Nanobody mutations against the Salinispora tail terminator

Target, the tail terminator or possibly one domain of it: MNLTDVMRDIAARLATIDDSWSVYPYPPGTVSAPAAVVSYPDTYTYDATYGRGSDELTLTVALVAGRVHDDSTRDQLSTWLAGTGDTSVKAGLEADEGNYTAFDSIHVAGVEFDTTTIGSNTHMVALVEVRIAGQGGQ

Starting nanobody, numbered sequentially along the chain: QVKLEESGGGLVQAGGSLRLSCAASGRTLNTLAVGWFRQTPGKERELVAAIAWYRNFTHYADSVKGRFTISRDNAKSTVYLQMNSLKPEDTAVYYCAAKEEGRGYSYWGPGTQVTVSS

All structures and binding effects described here were inferred by computation, not observed in experiments.

1. The nanobody mutations L32G and G104M scored below the starting sequence. In CDR1, Leu32 had packed against target Ala15 and Val23, whereas glycine only grazed Ala15. In CDR3, Met104 lay against target Ser20 and Trp21 in place of a backbone hydrogen bond to Ser22. The lost hydrophobic packing may have outweighed the new contacts.

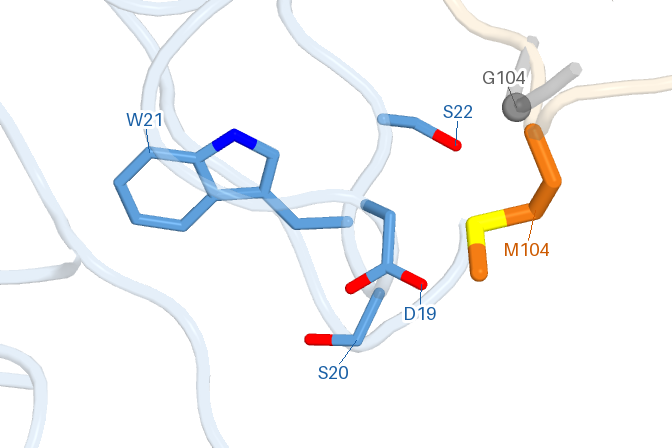
G104M near target Ser20, Trp21 and Ser22, with the old side chain gray, the new one orange and target residues blue. Only one of the repeated predictions is pictured each time, with dashes for its possible hydrogen bonds; the text follows the consensus of the predictions, so the two can differ.

2. K99Y, in CDR3, gave a predicted loss. Lys99 had hydrogen-bonded to the target backbone at Ala15, Asp18 and Trp21. Tyrosine bonded to the backbone of Trp21 and Val23 instead, and packed on Ala15 and Val23. Binder Ala33 and Ala52 lost their helix contacts while other residues gained some, leaving no clear cause.

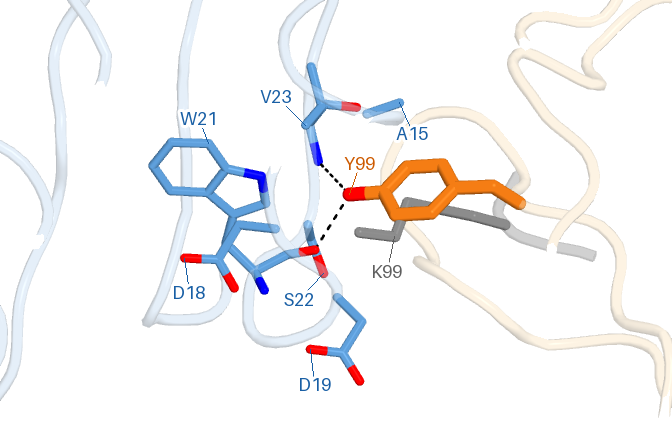
K99Y among target Ala15, Asp18, Trp21 and Val23.

3. With R55N and F57L in CDR2, predicted affinity was higher, and this candidate became the parent sequence. Asn55 replaced a salt bridge to target Asp9 with hydrogen bonds to its side chain and backbone. Leu57 kept phenylalanine's packing on target Arg13, Asn99 and Tyr100, and exchanged Ala12 for Asp96. Binder Leu32 also reached target Ala11 and Ala12. Smaller side chains may have let the nanobody settle against the helix, though neither mutation was tested alone.

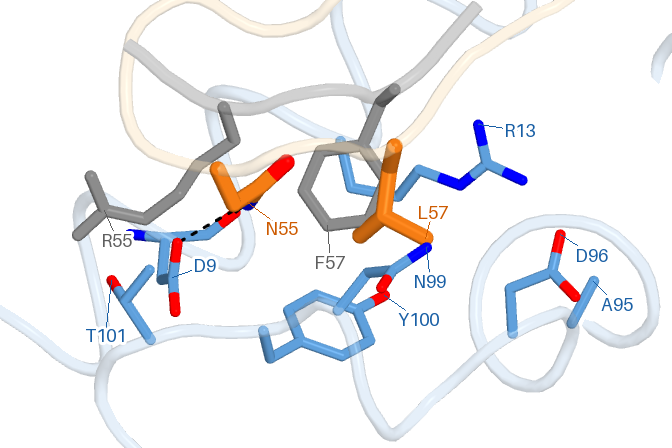
F57L and R55N beside target Asp9, Arg13, Asp96, Asn99 and Tyr100.

4. A52S, L57K and H59Y together scored far below the parent sequence. Ser52 added hydrogen bonds to target Ala12 and Thr16, but Lys57 put a positive charge beside target Arg13 and lost leucine's other contacts. Tyr59 merely brushed target Thr16, where histidine had packed on Thr16, Ile17 and Asp86. Repulsion and poorer packing probably both contributed.

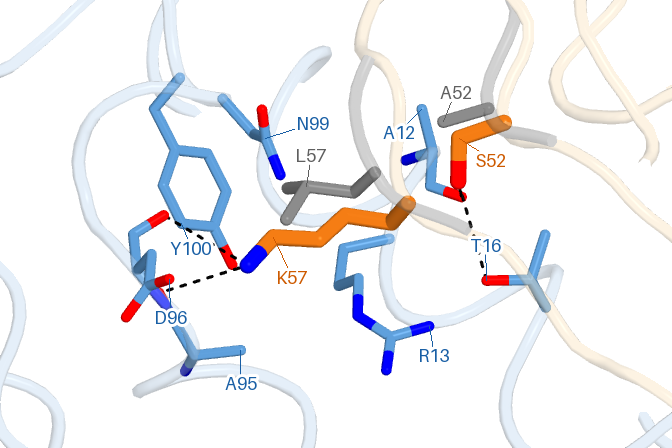
L57K and A52S near target Ala12, Arg13 and Thr16.

5. K99Y, now on the parent sequence from candidate 3, was inferior by the score. The ring packed on target Ala15, Trp21 and Val23, but lysine's hydrogen bonds to the Ala15 and Asp18 backbone again gave way to one at Val23. In this setting, the extra packing apparently did not repay the exchange.

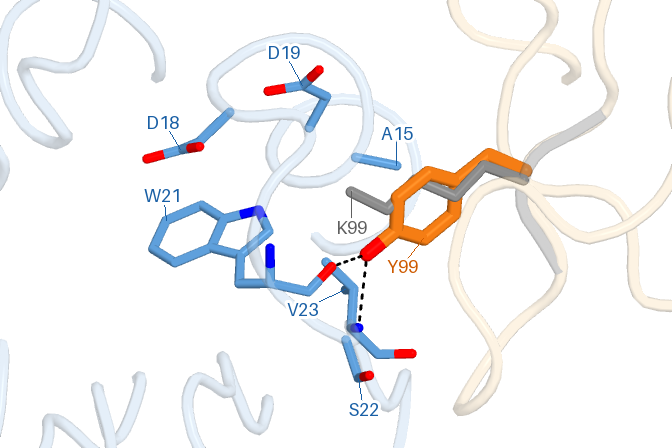
K99Y beside target Ala15, Asp18, Trp21 and Val23.

6. L32W brought a large predicted loss. Leucine had fitted against target Ala11, Ala12, Ala15 and Val23, and with tryptophan no reliable binding pose emerged. The indole was probably too bulky for this hydrophobic patch between helix and strand.

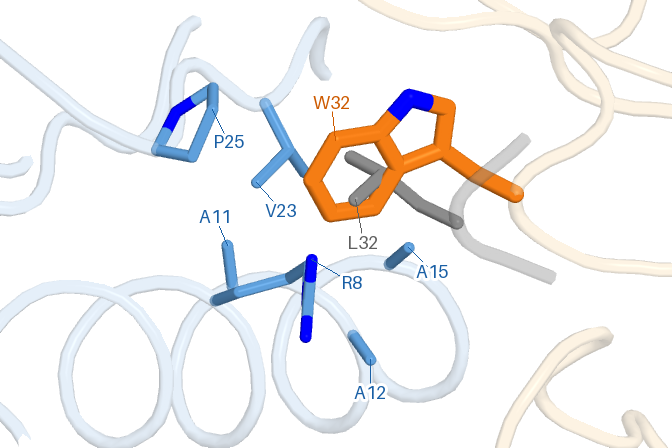
L32W at target Ala11, Ala12, Ala15 and Val23.

7. Predicted affinity was much lower with L32M and N55G. The pair replaced the branched leucine on the hydrophobic patch with a flexible chain and removed the side chain that bonded to target Asp9. The complex could not be modelled with confidence, and the two effects could not be separated.

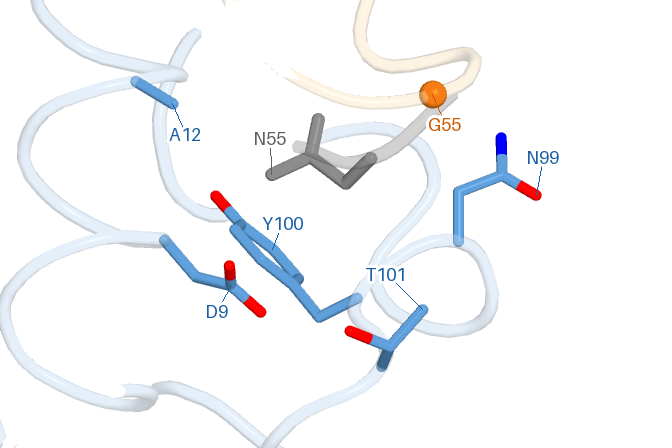
N55G near target Asp9, Asn99 and Thr101.

8. The candidate carrying I51M, T58D and G102S was far inferior by the score, and its placement was uncertain. In the parent sequence, Ile51 had hardly met the target, while Thr58 and Gly102 made backbone hydrogen bonds to target Arg13 and Val23, respectively. Disturbing either bond could have mattered.

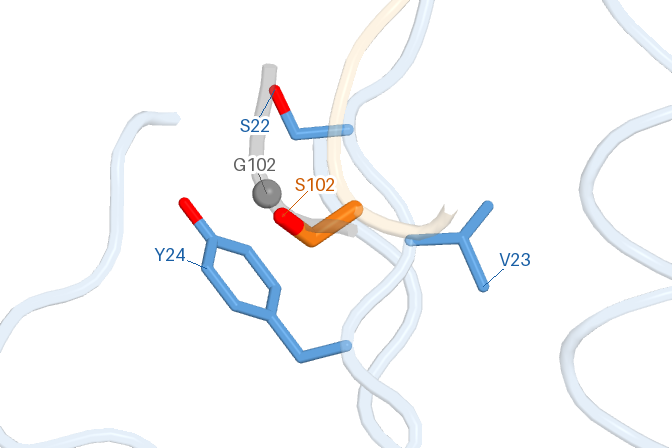
G102S beside target Ser22, Val23 and Tyr24.

9. L32V scored well below the parent sequence. Valine reached only target Ala15, giving up Ala11, Ala12 and Val23, and the salt bridge from binder Lys65 to target Asp86 also disappeared. A side chain just one carbon shorter seemed unable to span the patch.

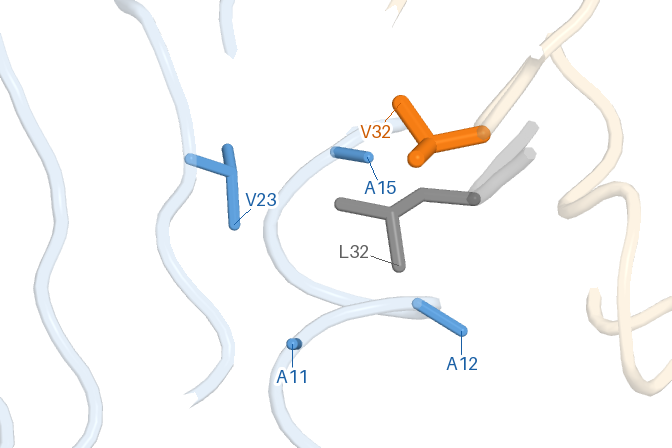
L32V facing target Ala11, Ala12, Ala15 and Val23.

10. Combining N55Q, N56G and E101W produced a large predicted loss. Asn55 had bonded to target Asp9, Asn56 had skimmed target Asn99, and Glu101 in CDR3 had rested on target Pro25. With no dependable pose for the candidate, the cause remained unclear.

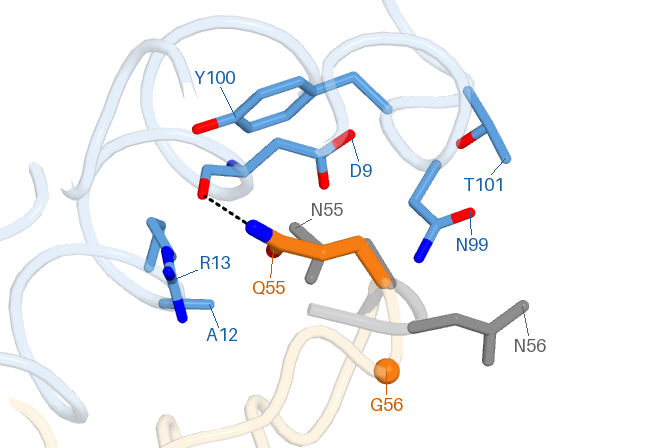
N55Q and N56G near target Asp9, Asn99 and Thr101.

11. N55G, N56D and K99Y yielded a predicted gain, and all were carried forward. Gly55 gave up the bonds to target Asp9, but Asp56 now packed on target Asn99 and hydrogen-bonded to it, including backbone to backbone. Glycine's flexibility may have let the loop make that approach. Binder Tyr99 made the same contacts as in candidate 5, where it had scored lower alone, so the benefit appeared to depend on the CDR2 mutations.

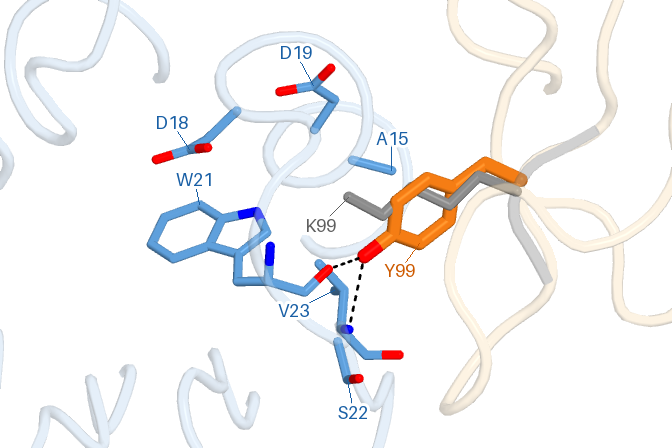
K99Y against target Ala15, Trp21 and Val23.

12. T31I, in CDR1, was superior by the score and joined the parent sequence. Neither threonine nor isoleucine made a lasting contact with the target, so the contacts did not explain the result. An indirect effect on neighbouring Leu32 was possible.

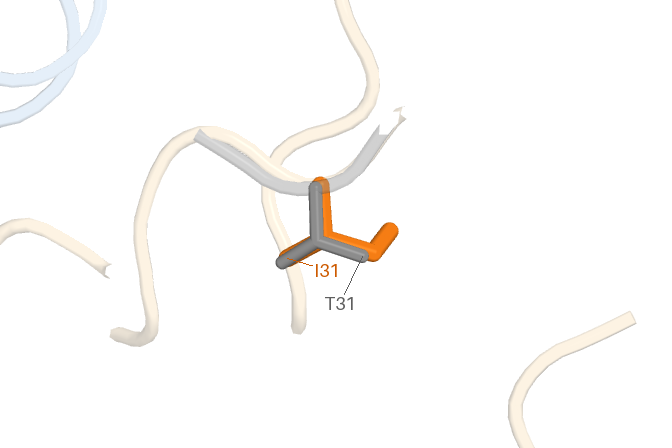
T31I, with no target residue close enough to be drawn.

13. For I31T, Y99K and G104S, predicted affinity was far lower. Thr31 stayed clear of the target, and Ser104 only skimmed target Asp19 through Ser22. Lys99 recovered its earlier backbone bonds but lacked tyrosine's hold on target Val23, while binder Asp56 lost its packing and a hydrogen bond at target Asn99. This suggested that CDR2 and CDR3 influenced each other's fit.

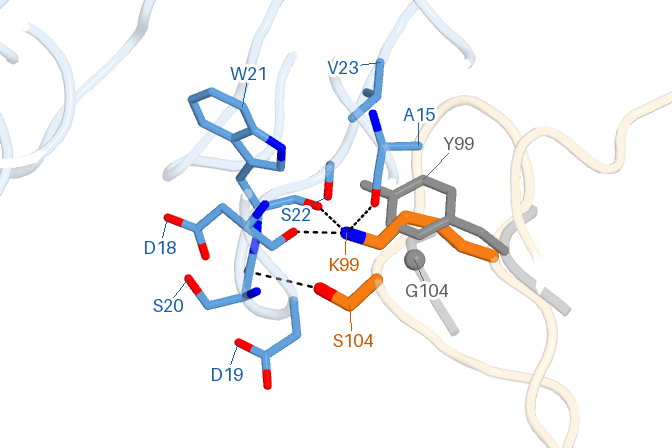
Y99K and G104S near target Ala15 and Asp18 through Val23.

14. E101D with G102Y scored below the parent sequence. Binder Asp101 still packed on target Pro25. Tyr102 kept the backbone pairing with target Val23, and added a backbone hydrogen bond to Ser22 and packing on Tyr24. These gains did not account for the result, although the loop may have needed glycine's conformational freedom.

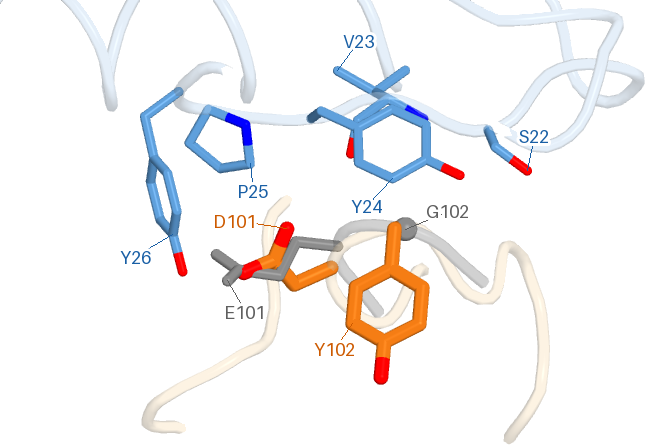
G102Y and E101D along target Ser22, Val23, Tyr24 and Pro25.

15. A predicted loss followed Y99F and Y105N. Lacking the hydroxyl, Phe99 made no hydrogen bonds to the target backbone at Trp21 and Val23, and packed on Ala15, Thr16 and Asp19. Asn105 lost tyrosine's contact with target Asp19. The pose shifted, suggesting that one or both tyrosines had helped position the nanobody.

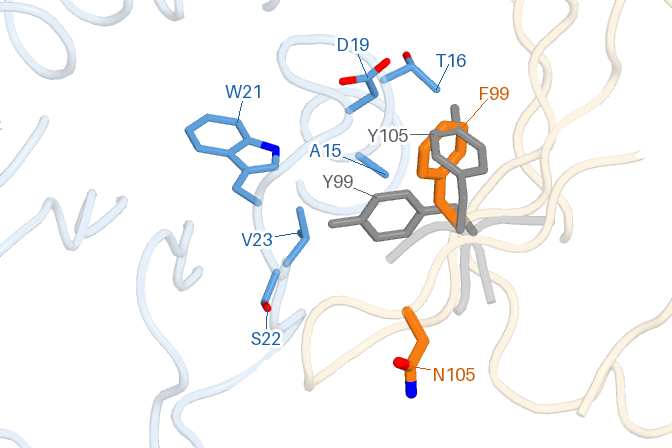
Y99F and Y105N near target Ala15, Thr16, Asp19, Trp21 and Val23.

16. Y54S, G55Y and Y99K scored far below the parent sequence. Ser54 lost tyrosine's packing on target Arg8 and Ala12, and Lys99 no longer held target Val23. Tyr55 bonded to target Asp9 and binder Glu101 gained a salt bridge to target Arg8, but binder Leu32 lost target Ala11 and Ala12. The new polar contacts apparently could not replace the packing along the helix.

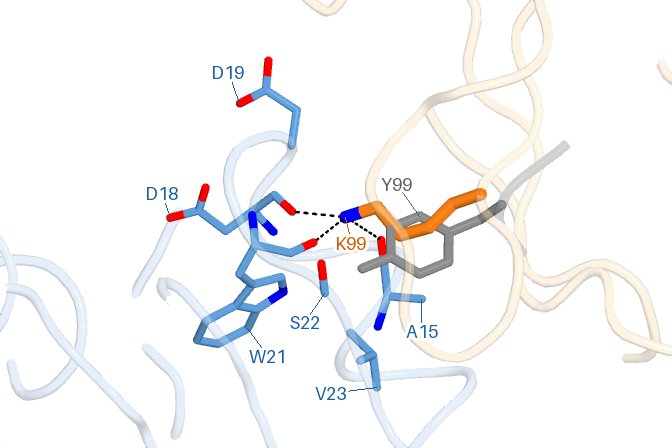
Y99K near target Ala15, Asp18, Trp21 and Val23.

The best design was candidate 12, which scored far above the start and had a confidently predicted interface. It carried T31I, R55G, N56D, F57L and K99Y.

Final sequence: QVKLEESGGGLVQAGGSLRLSCAASGRTLNILAVGWFRQTPGKERELVAAIAWYGDLTHYADSVKGRFTISRDNAKSTVYLQMNSLKPEDTAVYYCAAYEEGRGYSYWGPGTQVTVSS

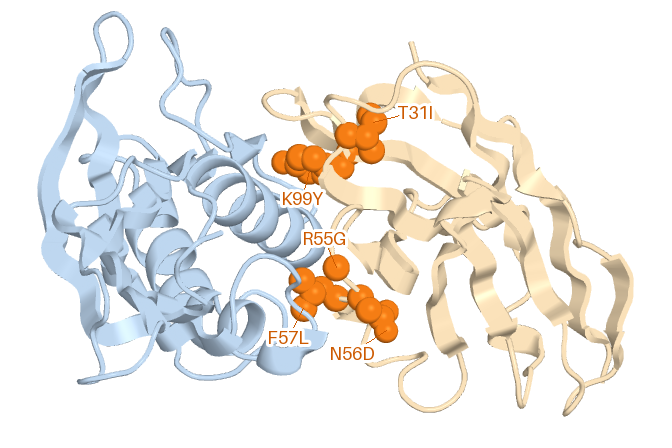
The final complex, with the target pale blue, the binder pale orange and side chains that differ from the start as orange spheres.

The predictions favored a close hydrophobic fit along the target helix, flanked by backbone hydrogen bonds. Binder position 32 needed leucine's size to cover target Ala11, Ala12, Ala15 and Val23, and both valine and tryptophan scored far lower. In CDR2, the favored set was Tyr54 on target Arg8 and Ala12, a flexible Gly55, Asp56 bonded to target Asn99, an uncharged Leu57 beside target Arg13, and His59 on target Thr16, Ile17 and Asp86. In CDR3, it was Tyr99 bonded to the target backbone at Trp21 and Val23, Gly102 paired with Val23, and Tyr105 on target Asp19. Tyr99 was favored only alongside Gly55 and Asp56, and Ile31 helped without a steady target contact.

Most of these preferences came from combined mutations and were less certain than that for Leu32. Overall, the predictions argued against resizing Leu32, placing a positive charge near target Arg13, stripping the tyrosines from the interface, or adding contacts at the expense of packing on the helix.